# Editing a helical minibinder against a DUF4390 protein

The starting design is a 65-residue minibinder that rests its first and third helices against the strands and loops of its target, a DUF4390 domain-containing protein from Pseudomonadota. Every structure and binding effect described here is a computational prediction, with nothing measured.

Target sequence: MLRRAFILLLAAALTAWGGPAGADALDGVLEVRSAYIHVDKGVFLLNARIEYPINPMIHDALKDGVTLSFDLEARVDRPRRFWFDATVVNLTLRRELSYHAVSDRYVVREVRSGKQESFATLAEALEYLGRVDDWPILVEPQLGSGSYRISVRAGIRRGRLPASLRALLFWTDDWHRVSEWYSWSLPV

Starting binder: IFQELKNHFDIYIKHMKKQGLSLDEAEKIYEKYIEKAKAGDEPPEDVLNNYIQEMNELIVKLLNQ

On helix 1, Ile11, Tyr12 and His15 cover the target's Val139, Pro141 and Gln142. Helix 3 runs along the target's strands, where Asn49, Gln53 and Asn56 hydrogen-bond to its backbone. The binder's Asp46 pairs with target Arg94, its Glu54 and Glu57 pair with target Arg112, and its Leu63 meets target Lys41.

Each design edits the best binder so far, called the parent.

## 1. Lys18Tyr/Gln53Glu

Is Lys18Tyr/Gln53Glu a neutral change for predicted binding? No, it is highly detrimental. Gln53 hydrogen-bonds to the target's Trp135 and Thr92 backbone, and Glu53 trades those bonds for a salt bridge with target Arg112. A charge may sit poorly beside greasy target Leu91, though Tyr18, which finds no lasting partner, could share the blame.

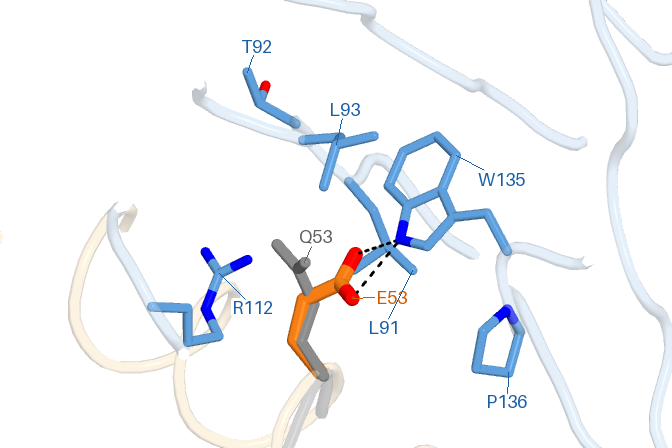
Gln53Glu near target Leu91, Thr92, Arg112 and Trp135, with the old side chain gray, the new one orange and target residues blue. Here and below, any dashes link polar atoms that lie close in one sampled model; the text counts only contacts that most of the models share.

## 2. Lys14Glu/Gln19Glu

Would ordering Lys14Glu/Gln19Glu give me a better binder? Yes, by prediction, and it becomes the parent. Neither glutamate holds a steady contact, and Gln19 only grazed target Lys41. Elsewhere, the binder's Tyr12 gains a hydrogen bond to target Gln142. Extra negative charge may suit a site bearing lysine and arginines, but direct contacts don't explain the gain.

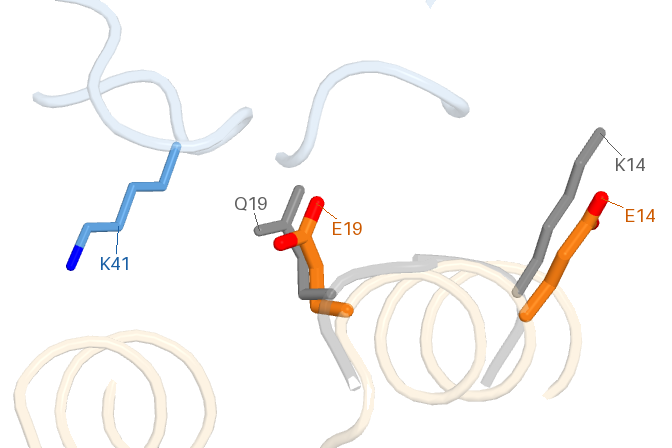
Gln19Glu and Lys14Glu, shown with target Lys41.

## 3. Asn56Asp/Glu57Leu/Leu63Arg

Is modelled binding preserved with Asn56Asp/Glu57Leu/Leu63Arg? No, it is sharply reduced, and the binder cannot be placed reliably. Unlike asparagine, Asp56 cannot donate side-chain hydrogen bonds to the target backbone at Pro136 and Ile137. Leu57 cannot form a salt bridge with target Arg112, and Arg63 would bring positive charge toward target Lys41. Any of these could matter.

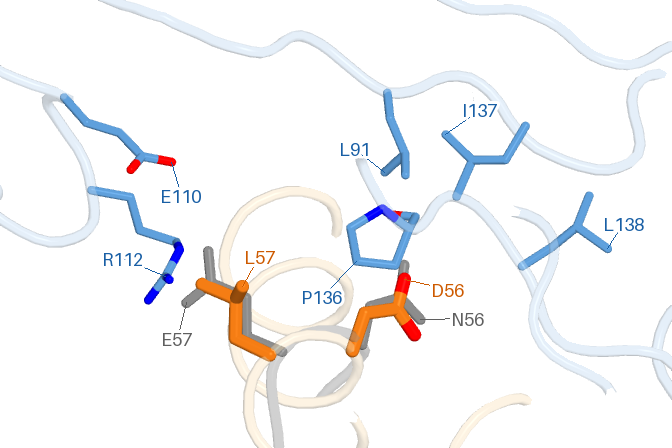
Asn56Asp and Glu57Leu laid onto the parent's pose, near target Arg112, Pro136 and Ile137.

## 4. Asn49Lys/Glu57Lys

Does Asn49Lys/Glu57Lys enhance predicted affinity, leave it alone or harm it? It does great harm, leaving no trustworthy model of the complex. In the parent, Asn49 bonds to the backbone of target Thr92 and Glu57 pairs with target Arg112. Lysines would replace that polar fit with positive charges near the target's arginines, which plausibly repel them.

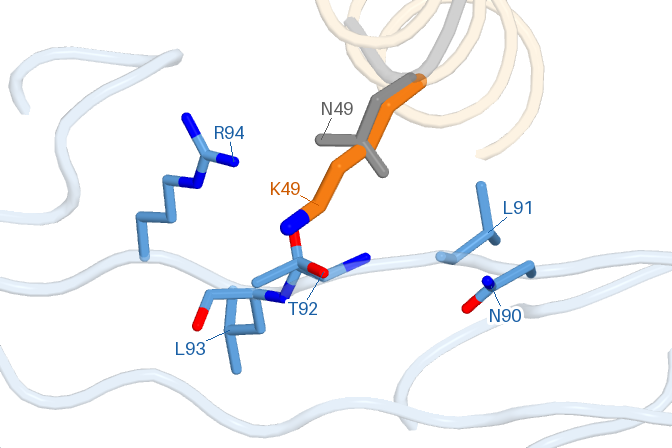
Asn49Lys laid onto the parent's pose, near target Asn90, Thr92 and Arg94.

## 5. Gln53Leu/Glu54Asp

If the binder carried Gln53Leu/Glu54Asp, would its computed binding get stronger? No, it would weaken greatly. Leu53 still lies against the target's Leu91 and Trp135 and reaches Arg112, but lacks glutamine's hydrogen bonds. The shorter Asp54 keeps the salt bridge to that arginine while losing the close packing against it. The cost cannot be assigned to either edit alone.

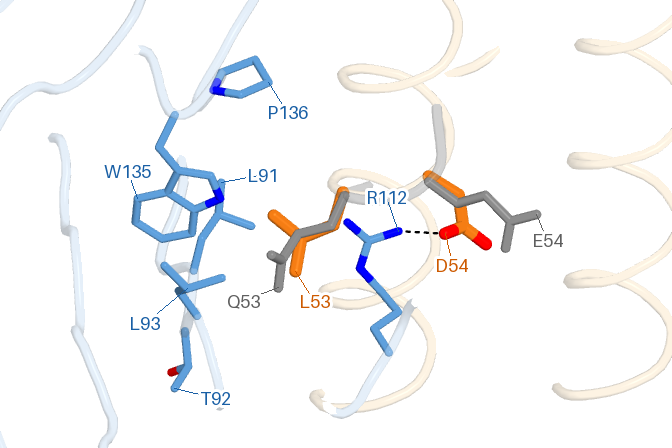
Gln53Leu and Glu54Asp near target Leu91, Arg112 and Trp135.

## 6. Asn49Lys/Glu57Phe

Is Asn49Lys/Glu57Phe neutral as far as predicted binding goes? No, it is detrimental. Lys49 touches target Asn90 in place of bonding to Thr92. Phe57 gives up the salt bridge and leans on the target's Arg112, Trp135 and Pro136. The loss is smaller than in design 4, which shares Lys49, so phenylalanine seems more tolerable than lysine at 57.

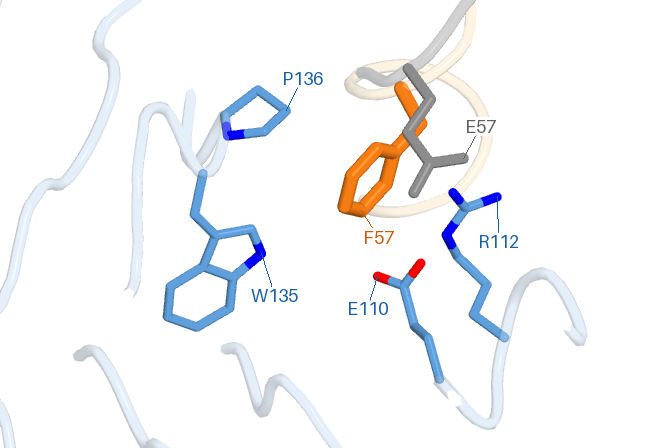
Glu57Phe among target Glu110, Arg112, Trp135 and Pro136.

## 7. Asn50Gly/Ile59Leu/Leu63Met

Should I expect a better binder from Asn50Gly/Ile59Leu/Leu63Met? No, a much worse one. Asn50 rested against target Arg112 and Ile59 against target Val139, and their replacements only skim those partners. Met63 keeps the contacts with target Lys41 and adds Val43. Looser packing is a plausible cause, and glycine may also destabilize the helix.

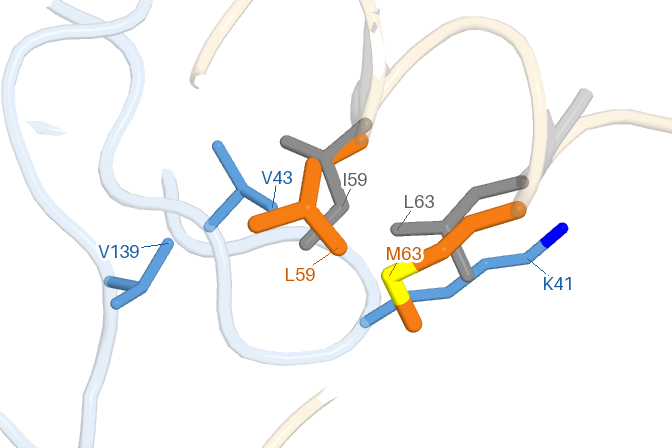
Leu63Met and Ile59Leu near target Lys41, Val43 and Val139.

## 8. Asp46His/Asn49Asp/Gln53Met

Does modelled binding survive Asp46His/Asn49Asp/Gln53Met intact? No, it falls steeply. His46 drops the salt bridge to target Arg94. Asp49 and Met53 both touch target Leu91, but neither bonds to the Thr92 backbone, and Met53 exchanges target Trp135 for Arg112. Removing so much polar anchoring at once probably loosens this end of helix 3.

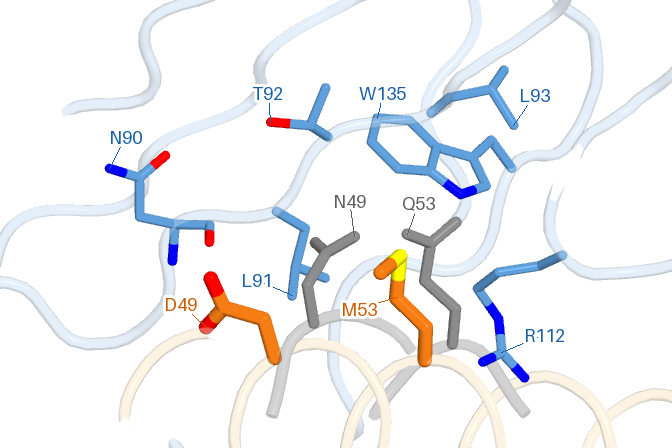
Gln53Met and Asn49Asp near target Leu91, Thr92, Arg112 and Trp135.

## 9. Asn49Ile/Ile59Gly

How should the predicted effect of Asn49Ile/Ile59Gly be classified? As strongly detrimental, with the binder's position left uncertain. Isoleucine has no side-chain group to replace Asn49's hydrogen bond to target Thr92. Glycine removes the side chain that met target Val139 and makes the helix more flexible, so both fit and fold may suffer.

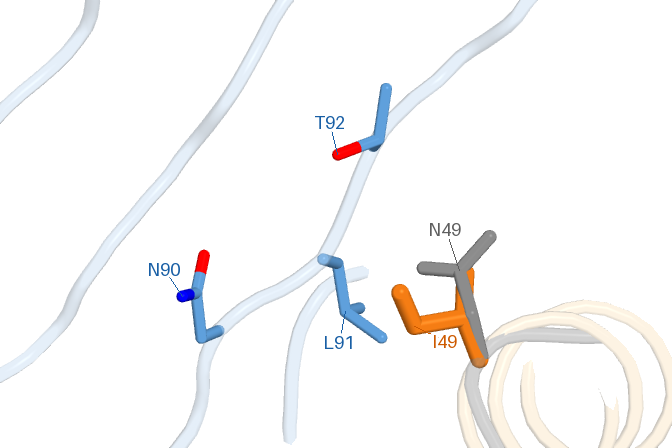
Asn49Ile laid onto the parent's pose, beside target Asn90, Leu91 and Thr92.

## 10. His8Tyr/Gln53Ile

Would His8Tyr/Gln53Ile strengthen computed binding? Yes, and this pair is carried forward. His8 only brushed target Gln142, whereas Tyr8 hydrogen-bonds to the backbone of target Val88. Ile53 sheds glutamine's hydrogen bonds and nestles against the target's Leu91, Arg112 and Trp135. Leu53 had those same neighbors in design 5, so greasiness alone cannot explain the gain. Isoleucine's shape or the accompanying edits may make the difference.

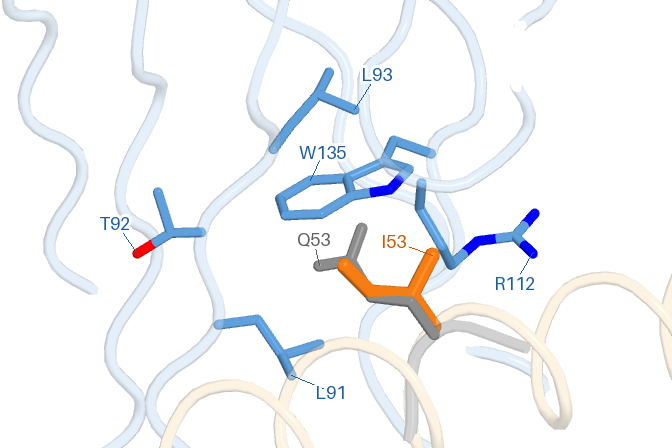
Gln53Ile near target Leu91, Arg112 and Trp135.

## 11. Glu14Ile/Glu54Ala/Leu63Lys

Is Glu14Ile/Glu54Ala/Leu63Lys neutral for predicted binding? No, it is very damaging, and no dependable placement emerges. Glu14 only grazes target Pro141, but Glu54 both lies against and pairs with target Arg112, which alanine is too small and nonpolar to match. Lys63 would also put a like charge beside target Lys41. Poorer charge matching may be the common thread.

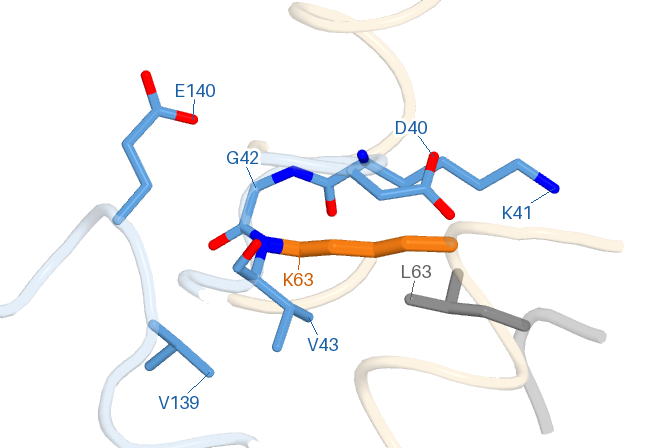
Leu63Lys laid onto the parent's pose, near target Lys41, Val43 and Val139.

## 12. Lys18Met/Asn56Leu

Would ordering Lys18Met/Asn56Leu get me a better binder? No, the prediction is for a worse one. In this parent, Lys18 forms a salt bridge with target Glu140, which Met18 loses. Leu56 exchanges asparagine's backbone hydrogen bonds for nonpolar contact along the target's Pro136 to Val139. Helix 1 also changes its contacts, with Tyr8 bonding to target Val139 instead of Val88.

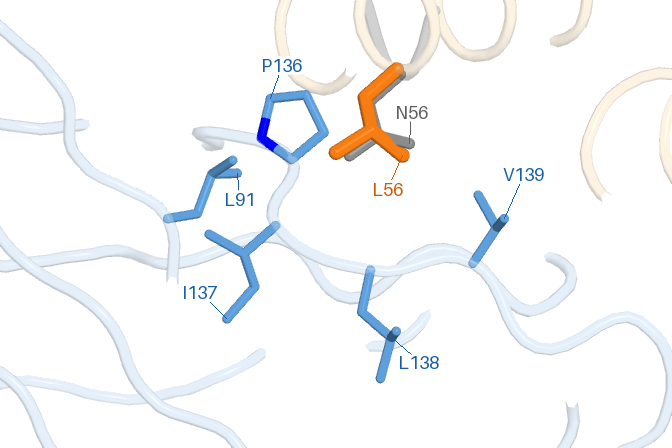
Asn56Leu beside target Pro136, Ile137, Leu138 and Val139.

## 13. Ile13Leu/Asn50Asp/Asn56Leu

Is modelled binding preserved with Ile13Leu/Asn50Asp/Asn56Leu? It is preserved and improved, making this the new parent. Position 13 stays off the interface. Asp50 keeps asparagine's contact with target Arg112 and adds a salt bridge to target Arg94. Leu56 again swaps hydrogen bonds for packing, here on the target's Pro136, Ile137 and Leu138. Since design 12 also has Leu56, the opposite outcomes point to the accompanying edits, plausibly gaining Asp50 and keeping Lys18.

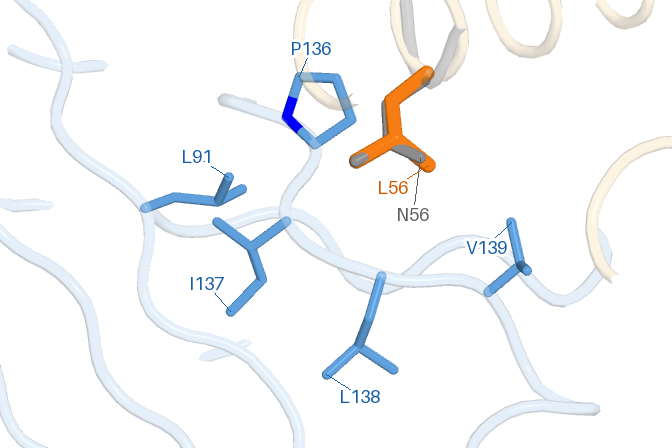
Asn56Leu with target Leu91, Pro136, Ile137 and Leu138.

## 14. Lys18Asn/Leu63Glu

Is Lys18Asn/Leu63Glu enhancing, neutral or detrimental for predicted affinity? Severely detrimental. Position 18 has no steady partner before or after. Glu63 keeps leucine's contacts with target Lys41, including the backbone hydrogen bond, but forms no salt bridge. The binder's Tyr8 and His15 lose their bonds to the target backbone, so the damage may be indirect. The edited residues' own contacts don't explain it.

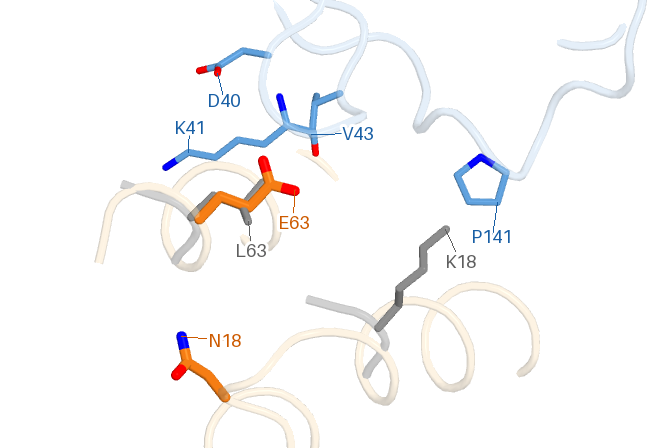
Leu63Glu and Lys18Asn with target Lys41, Val43 and Pro141.

## 15. Tyr33Asp/Glu57Leu/Leu63His

With Tyr33Asp/Glu57Leu/Leu63His, would computed binding get stronger? No, it would be far weaker, with no convincing bound arrangement. Leu57 removes a salt bridge to target Arg112, and His63 puts a polar ring where leucine met target Lys41. Tyr33, on helix 2, hardly reaches that arginine, so aspartate there might act through the binder's own fold.

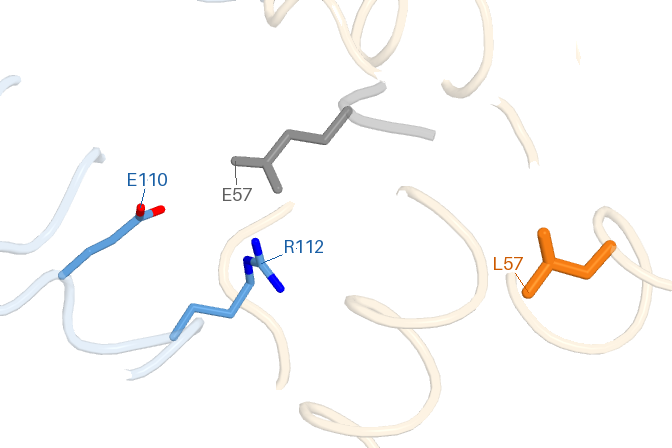
Glu57Leu laid onto the parent's pose, beside target Glu110 and Arg112.

## 16. Tyr8Trp/Asp50Ala

Is Tyr8Trp/Asp50Ala a neutral change in the prediction? No, binding suffers badly. Trp8 lies against the target's Val89 and Gln142 but loses tyrosine's hydrogen bond to Val88. Ala50 still touches target Arg112 but cannot pair with Arg94. Nonpolar contact apparently fails to replace these polar links, though their separate worth is unknown.

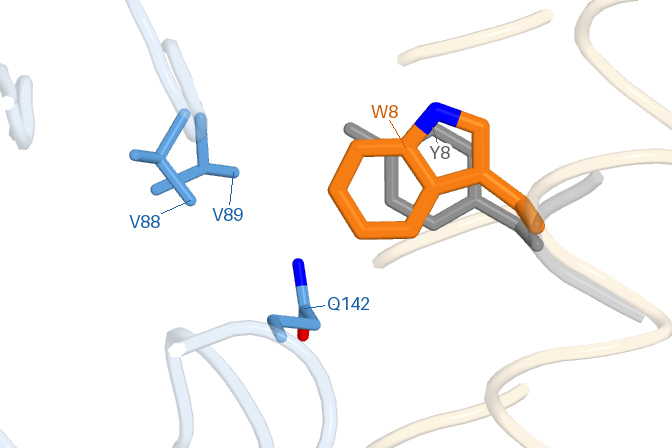
Tyr8Trp near target Val88, Val89 and Gln142.

## 17. Glu14Tyr/Leu56Phe

Should I expect Glu14Tyr/Leu56Phe to make a better binder? No, a far worse one, which the model cannot seat with confidence. Leu56 fits against the target's Pro136, Ile137 and Leu138, where a rigid phenyl ring may be too bulky. Tyr14 removes a negative charge at the rim, near target Pro141, and could also contribute.

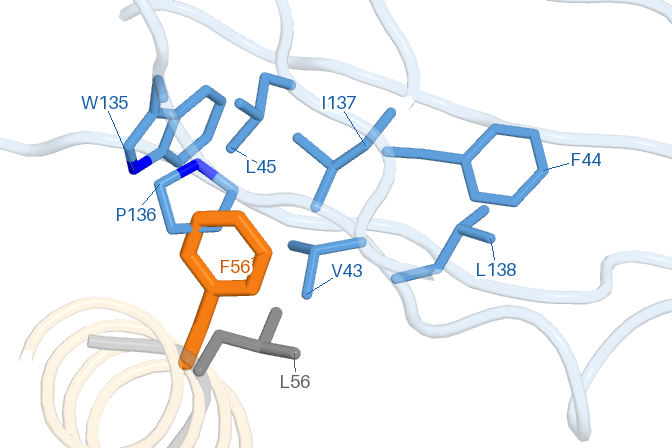
Leu56Phe laid onto the parent's pose, near target Leu45, Pro136, Ile137 and Leu138.

## 18. Glu54Trp/Glu57Asp/Ile59Leu

Does Glu54Trp/Glu57Asp/Ile59Leu preserve predicted binding? No, it drops heavily, and the complex has no reliable model. Both glutamates pair with target Arg112 in the parent. Tryptophan is bulky and uncharged, and aspartate may be too short to reach from 57. Leu59 reshapes a side chain that only skims the target's Val43 and Val139, so disruption around the arginine seems the likelier cause.

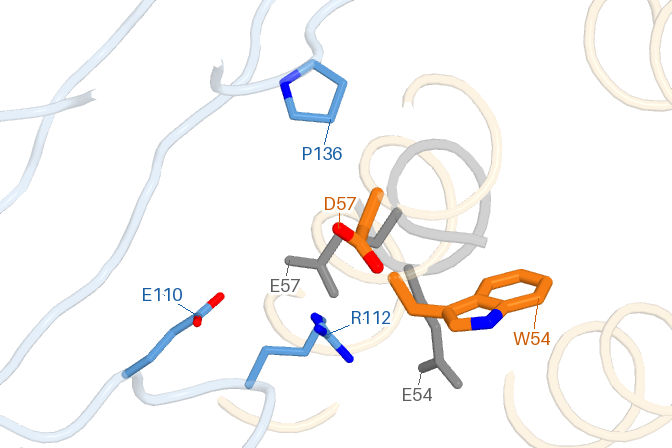
Glu57Asp and Glu54Trp laid onto the parent's pose, near target Glu110, Arg112 and Pro136.

## What this target wants

The best binder is design 13, which carries His8Tyr/Ile13Leu/Lys14Glu/Gln19Glu/Asn50Asp/Gln53Ile/Asn56Leu relative to the start. Its interface is modelled with confidence, and it is predicted to bind far better than the starting design.

Final binder: IFQELKNYFDIYLEHMKKEGLSLDEAEKIYEKYIEKAKAGDEPPEDVLNDYIIEMLELIVKLLNQ

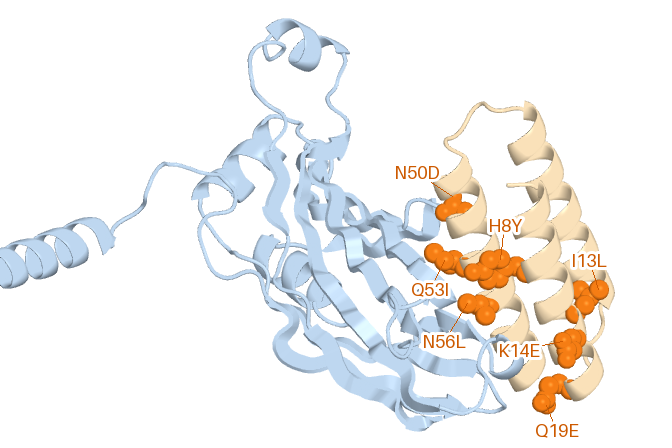
The final complex, with the target pale blue, the binder pale orange and side chains that differ from the start as orange spheres.

Because edits always came in groups, the preferences at single positions are inferences. The predictions favor acidic side chains along helix 3: Asp46 and Asp50 facing target Arg94, and Glu54 and Glu57 facing target Arg112. Glu57 remains the best choice seen even though target Glu110 is close by.

Alongside those charges, they favor medium-sized aliphatic residues. Ile52 and Ile53 cover target Leu91, with Ile53 also reaching Trp135, while Leu56 and Val60 meet the target strand around Pro136. Leu63 sits against target Lys41, and every design replacing it fares far worse.

The favored polar anchors reach the target's backbone: Tyr8 to Val88, His15 to Lys41 and Asn49 to Thr92. The binder's Ile11 and Tyr12 supply nonpolar surface against target Gln142 and Val139. At the rim, the predictions favor Glu14 and Glu19 and keeping Lys18 and Ile59, although contacts explain those preferences poorly.

They disfavor positive charge at binder positions 49, 57 and 63, glycine in helix 3, larger rings at 8 or 56, and giving up the acids that face the target's arginines.